# Redesigning a minibinder against a cold shock domain

The target is a cold shock domain-containing protein from a Desulfobacteraceae bacterium.

Target sequence: MMKGTVDSYSEQKGFGFIKQDDGEKTFFYRTSINMSGYRTLNIGDRVRFELKASVRGPEAIEVTKI

Starting binder: SREEEILKKAYKIFLELMELYVNVPDNIESKEEKERAIKEFTKEFKKKIKELEKVVKKLEDKELARKLLNAAKELFEENKAALEAQ

The two are predicted to dock like this:
């Protein structure tokens, strides 16, 4: 279980970045945002997430606004 | 290991490439501003591809090195085309 802050996000482009609390950045796809309630993310939102290995490096999944 | 450290560097550069694209504003109304944004994006992306190439050349896994560099070049073409089409 990781926590961080949304650093960037584009709904049109379908992905964004989270700055983890430890200072590292990771990317996430729009499809990995947990879709309950009002399912949008804004820069500065606090999120929890998990890391998954991917061909492009670590990817954030199960991204949930907190 | 040395191979893992090289991969970490390559992945960091790949994240920076993705970040360049996501940070171009989505709906630039001015044609002049749009052209300037695409020019700046192209300049920075190509600079990062050169950095990636230098790093992946150090990988022992040459097939992986080729795949990573090709993926970055494909990403550039796709992102540039998407920016031009908006």
């Amino acid at each position: 279980m990781m926590k961080g802050t949304v650093d960037s996000y584009s709904e049109q482009k379908g992905f964004g970045f989270i700055k983890q609390d430890d200072g590292e950045k990771t990317f996430f796809y729009r499809t990995s945002i947990n879709m309950s309630g009002y399912r949008t993310l804004n820069i500065g939102d606090r999120v929890r997430f998990e890391l998954k290995a991917s061909v492009r490096g670590p990817e954030a999944i199960e991204v949930t606004k907190i | 290991s040395r191979e893992e450290e090289i991969l970490k560097k390559a992945y960091k550069i790949f994240l920076e490439l993705m970040e360049l694209y996501v940070n171009v504003p989505d709906n630039i109304e001015s044609k002049e501003e749009k052209e300037r944004a695409i020019k700046e994006f192209t300049k920075e992306f190509k600079k990062k591809i050169k950095e990636l190439e230098k790093v992946v050349k150090k990988l022992e896994d040459k097939e992986l090195a080729r795949k990573l560099l090709n993926a970055a070049k494909e990403l550039f073409e796709e992102n540039k085309a998407a920016l031009e089409a908006q």

All structures and binding effects here are computed, not measured.

## The loop after helix 1

Design 1. The binder's loop residue V24 hydrogen-bonds through its backbone to target K13. Should V24Q be considered a gain-of-binding variant?

Result: No, predicted binding is neutral, and the starting binder remains the running best. Glutamine keeps the bond, which needs no particular side chain.

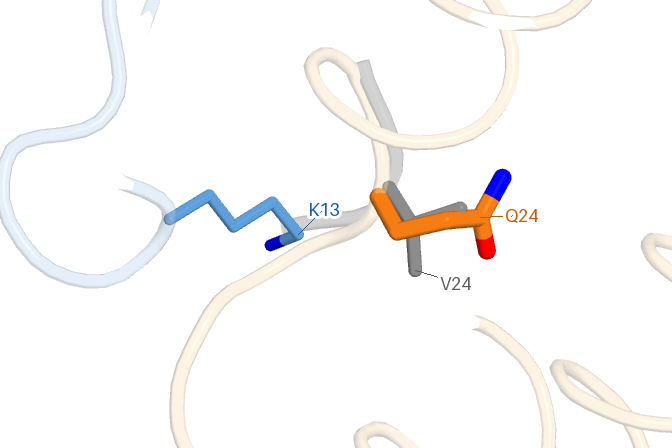
V24Q beside target K13, with the old side chain gray, the new one orange and target residues blue. The close-ups each come from a single predicted structure, whose polar contacts are dashed; a bond that most other predictions lack is treated as absent in the text.

Design 2. Binder N23, ending helix 1, grazes target S8, while P25 in the loop grazes target K13. Does N23L+P25W raise, lower or preserve binding?

Result: It lowers predicted binding sharply. No reliable pose emerges, so new contacts cannot be read. Losing proline's rigidity or adding greasy bulk may disturb the loop, but neither replacement is tested alone.

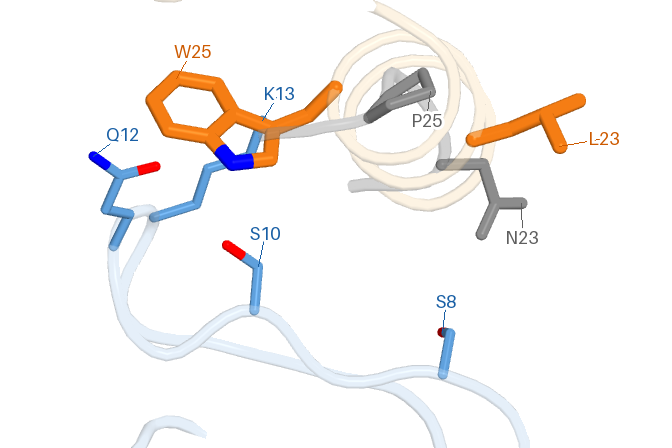
N23L+P25W overlaid on the earlier pose, with target S8, S10, Q12 and K13.

Design 3. The binder's loop residue N27 only brushes target Q12. How does N27E alter recognition of the target?

Result: Predicted recognition is essentially unchanged, and N27 stays. Glutamate finds no lasting partner, so its charge seems to add nothing.

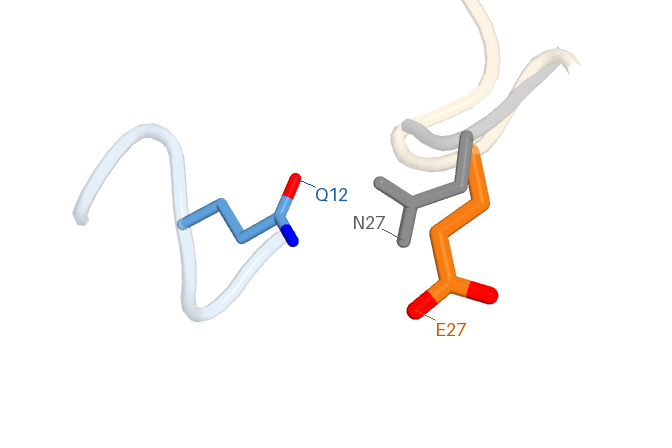
N27E near target Q12.

## Helix 1 and the surrounding positions

Design 4. Binder Y11, in helix 1, rests against the target's loop residues R56 and G57. Is the effect of Y11H on affinity positive, negative or null?

Result: Positive in the prediction, making this the running best. Histidine keeps that packing and hydrogen-bonds to the backbone of target V55, and binder L68 now also meets V55. The smaller ring probably places a polar nitrogen where the backbone can use it.

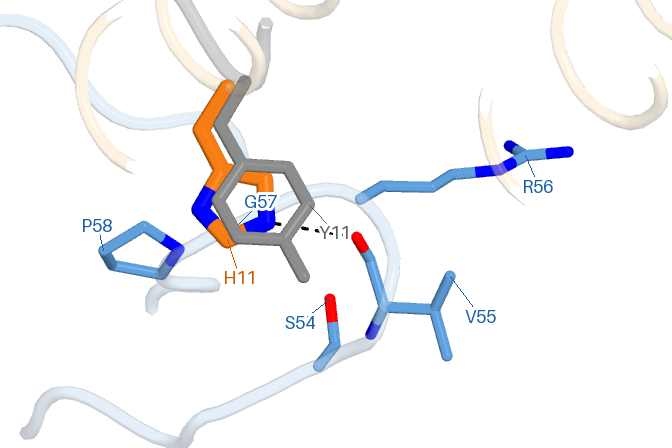
Y11H with the target stretch from S54 to P58.

Design 5. Binder V24 has its backbone bond to target K13, and N27 its glancing contact with target Q12. What does V24F+N27G predict for target engagement?

Result: Probably no change, and the pair is set aside. F24 keeps the backbone bond, while G27 has no stable contact. Binder D26 loses its hydrogen bond to target S10 and its packing on Q12, suggesting that these contribute little.

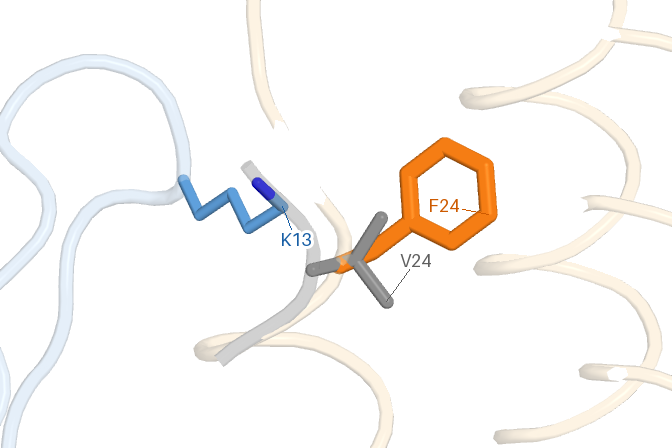
V24F beside target K13.

Design 6. Binder L83, in helix 3, makes only marginal contact with target K13. Is binding preserved in the L83M variant?

Result: Predicted binding is preserved and improved, so M83 joins H11 in the running best. Methionine makes no consistent target contact, leaving the gain unexplained.

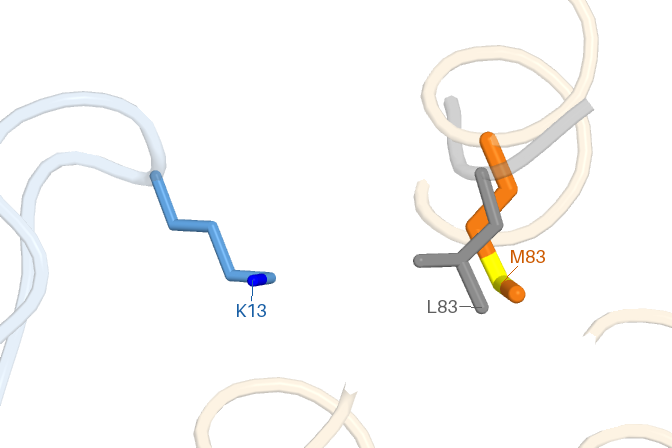
L83M near target K13.

Design 7. Binder E33, in helix 2, has no stable contact with the target. Does E33A count as a gain-of-binding variant?

Result: No, binding is computed to be about the same, and E33 stays. Alanine is also out of contact, so this charge appears unimportant to recognition.

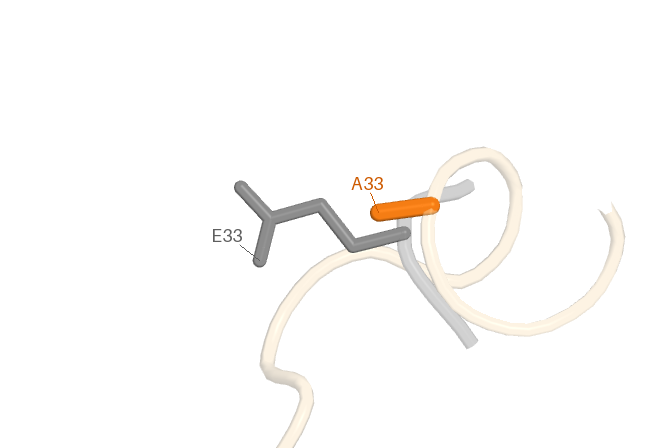
E33A, with no target residue close enough to draw.

Design 8. Binder H11 hydrogen-bonds to the target's V55 backbone and lies against R56 and G57. Does H11L raise, lower or preserve binding?

Result: It lowers predicted binding, so H11 stays. Leucine touches only R56 and cannot form the side-chain hydrogen bond. Binder F14 leaves target R56 and binder L68 leaves target V55. New contacts from binder V22 to target Y9 and S10 apparently do not make up for this looser hold on the loop.

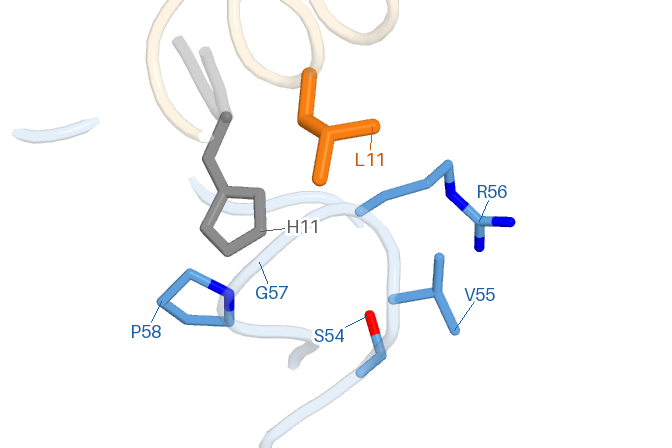
H11L with target residues S54 through P58.

Design 9. Binder N27 still lies at the fringe of target Q12. How does N27T alter recognition?

Result: Modelled recognition is much the same, and N27 is retained. Like glutamate and glycine, threonine makes no lasting contact, suggesting a tolerant position.

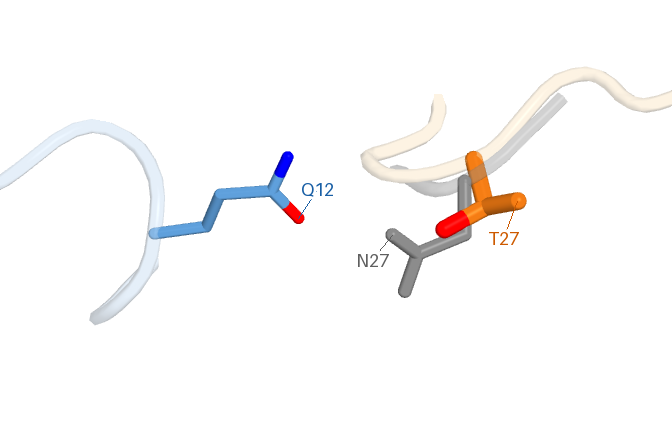
N27T near target Q12.

Design 10. Binder H11 combines ring packing on target R56 and G57 with its bond to the V55 backbone. Is the effect of H11F on affinity positive, negative or null?

Result: The predicted effect is negative, and histidine stays. Phenylalanine keeps the packing but lacks the hydrogen bond. Since tyrosine and leucine also miss that bond and trail histidine, it is the likeliest source of the advantage.

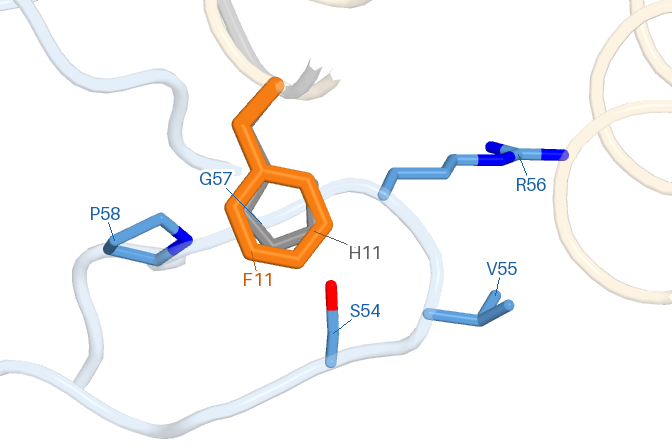
H11F with the target's S54, V55, R56, G57 and P58.

## The target's strands and the rest of the binder

Design 11. Binder E19, in helix 1, lies on target F17 and forms a salt bridge with K25, but sits near the like charge of target D7. What does E19R predict for engagement?

Result: Probably weaker engagement, so E19 stays. Arginine keeps the F17 contact and pairs with D7, and binder L15 picks up contact with target F27. However, a positive charge now sits beside target K25, and that repulsion may outweigh the gains.

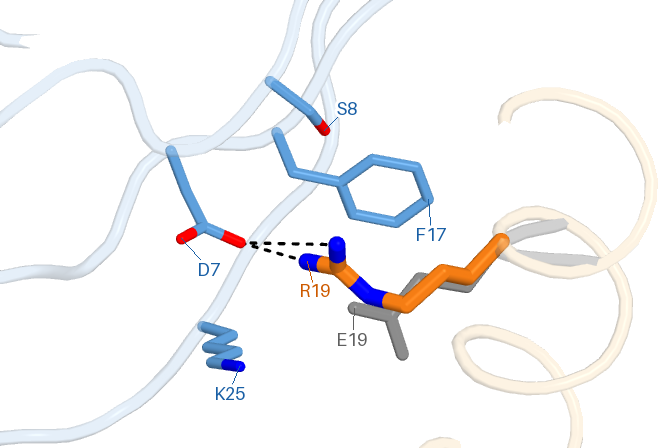
E19R among target D7, S8, F17 and K25.

Design 12. Binder V22, in helix 1, rests on target F15 and F17, while A71, in helix 3, has no stable target contact. Is binding preserved in the V22A+A71S variant?

Result: It is preserved and improved in the model, and both replacements enter the running best. A22 touches only F15, while S71 hydrogen-bonds to target R56 through both backbone and side chain. Binder L75 now meets target R56, binder L15 meets target F27, and binder E19 no longer sits close to target D7. Better anchoring of R56 or a closer fit around the small alanine could be responsible, but their shares cannot be separated.

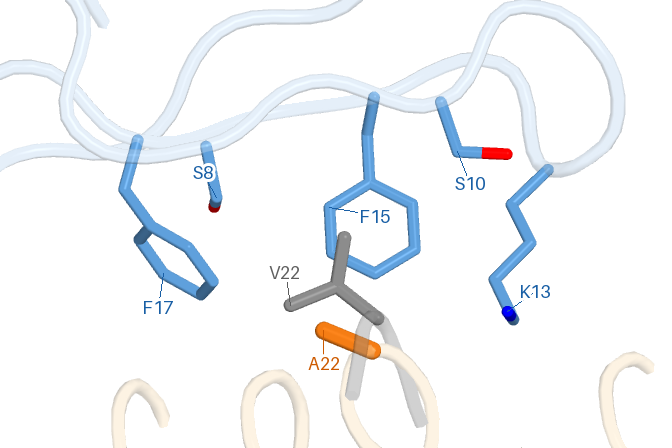
V22A with target S8, S10, K13, F15 and F17.

Design 13. The binder's last residue, Q86, skims target Q12. Should Q86N be considered a gain-of-binding variant?

Result: No, the prediction is neutral, and Q86 stays. The shorter amide skims Q12 too, and a new contact between binder L15 and target T26 brings no evident benefit.

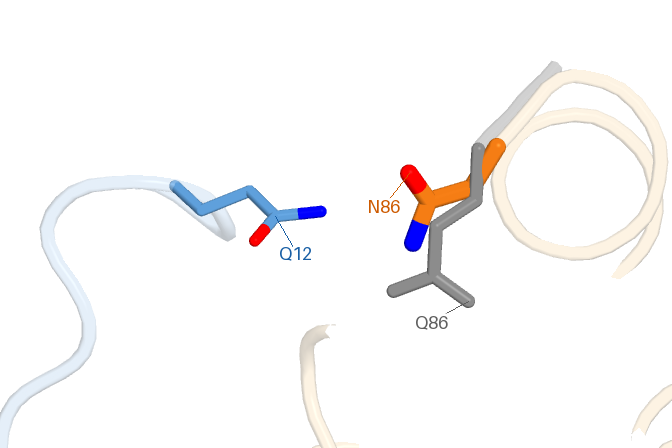
Q86N near target Q12.

Design 14. Binder E19 still lies on target F17 and pairs with K25. Does E19V raise, lower or preserve binding?

Result: It preserves predicted binding, and the running best keeps E19. Valine retains the F17 contact without the salt bridge. That bridge therefore looks dispensable, and arginine's penalty more likely comes from its charge or bulk.

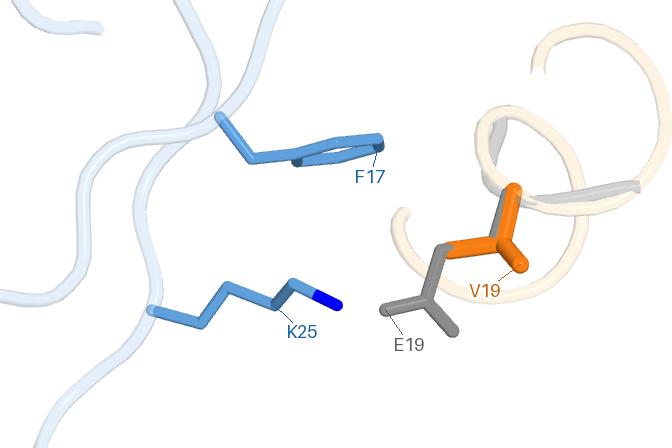
E19V beside target F17 and K25.

Design 15. In binder helix 1, F14 leans on target R56, and Y21 on target K13 and F15. How does F14I+Y21L alter recognition?

Result: Predicted recognition worsens, so both aromatics stay. I14 still touches R56, but L21 keeps only F15. Binder L15 loses target F27, although binder H11 gains a hydrogen bond to the target's G57 backbone. Flat rings may suit these long, positively charged target side chains better, but neither replacement can be blamed alone.

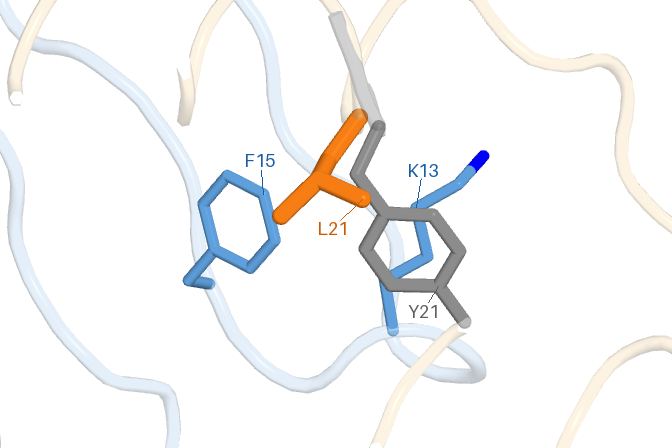
Y21L beside target K13 and F15.

Design 16. Binder T42, in helix 2, makes no lasting target contact. Is the effect of T42V on affinity positive, negative or null?

Result: Null, as predicted binding hardly moves, and T42 stays. The similarly shaped valine also remains off the interface.

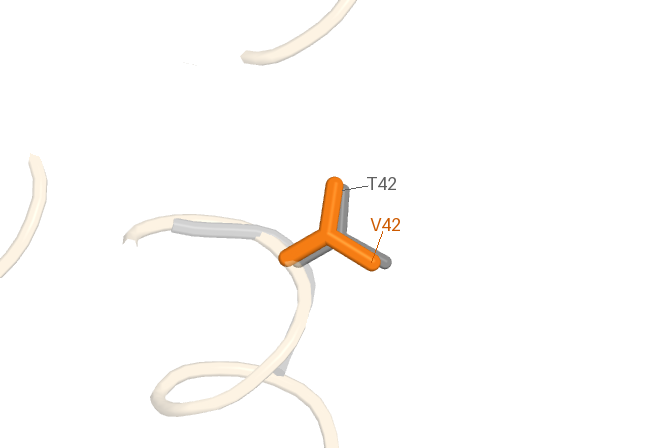
T42V, with no target residue near enough to show.

## What the target wants from a binder

The overall best is design 12, carrying Y11H+V22A+A71S+L83M. It is predicted to bind far better than the starting binder, with a confidently modelled interface.

Final binder: SREEEILKKAHKIFLELMELYANVPDNIESKEEKERAIKEFTKEFKKKIKELEKVVKKLEDKELARKLLNSAKELFEENKAAMEAQ

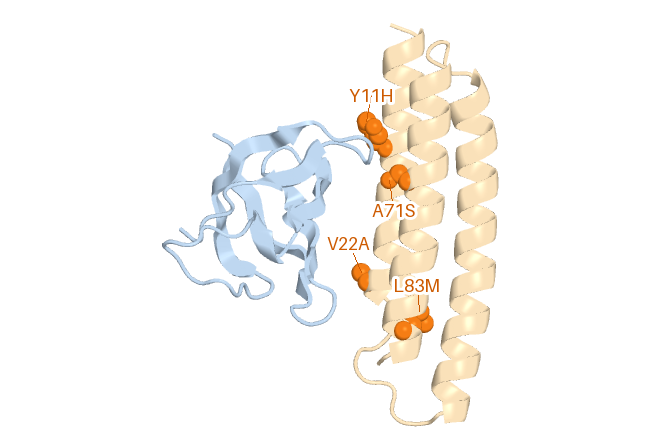
The final complex, with the target pale blue, the binder pale orange and side chains changed from the start as orange spheres.

The predictions favor a nonpolar face on binder helix 1, where L15, M18, Y21 and A22 cover the target's aromatic patch of F15, F17 and F27. At the target's V55 to G57 loop, they favor histidine at binder position 11 for its hydrogen bond, with F14, L68 and L75 packing around the loop. Serine at 71 bonds to target R56, though its benefit is seen only alongside A22. Methionine at 83 is favored for reasons the contacts do not reveal.

The binder's loop holds target K13 through the backbone of residue 24 and a salt bridge from D26. Binder position 19 accepts glutamate or valine, and positions 24, 27, 33, 42 and 86 tolerate the replacements tried.

The predictions argue against leucine or phenylalanine at binder position 11, arginine at 19 beside target K25, the joint loss of the aromatics at 14 and 21, and especially N23L+P25W at the start of the loop.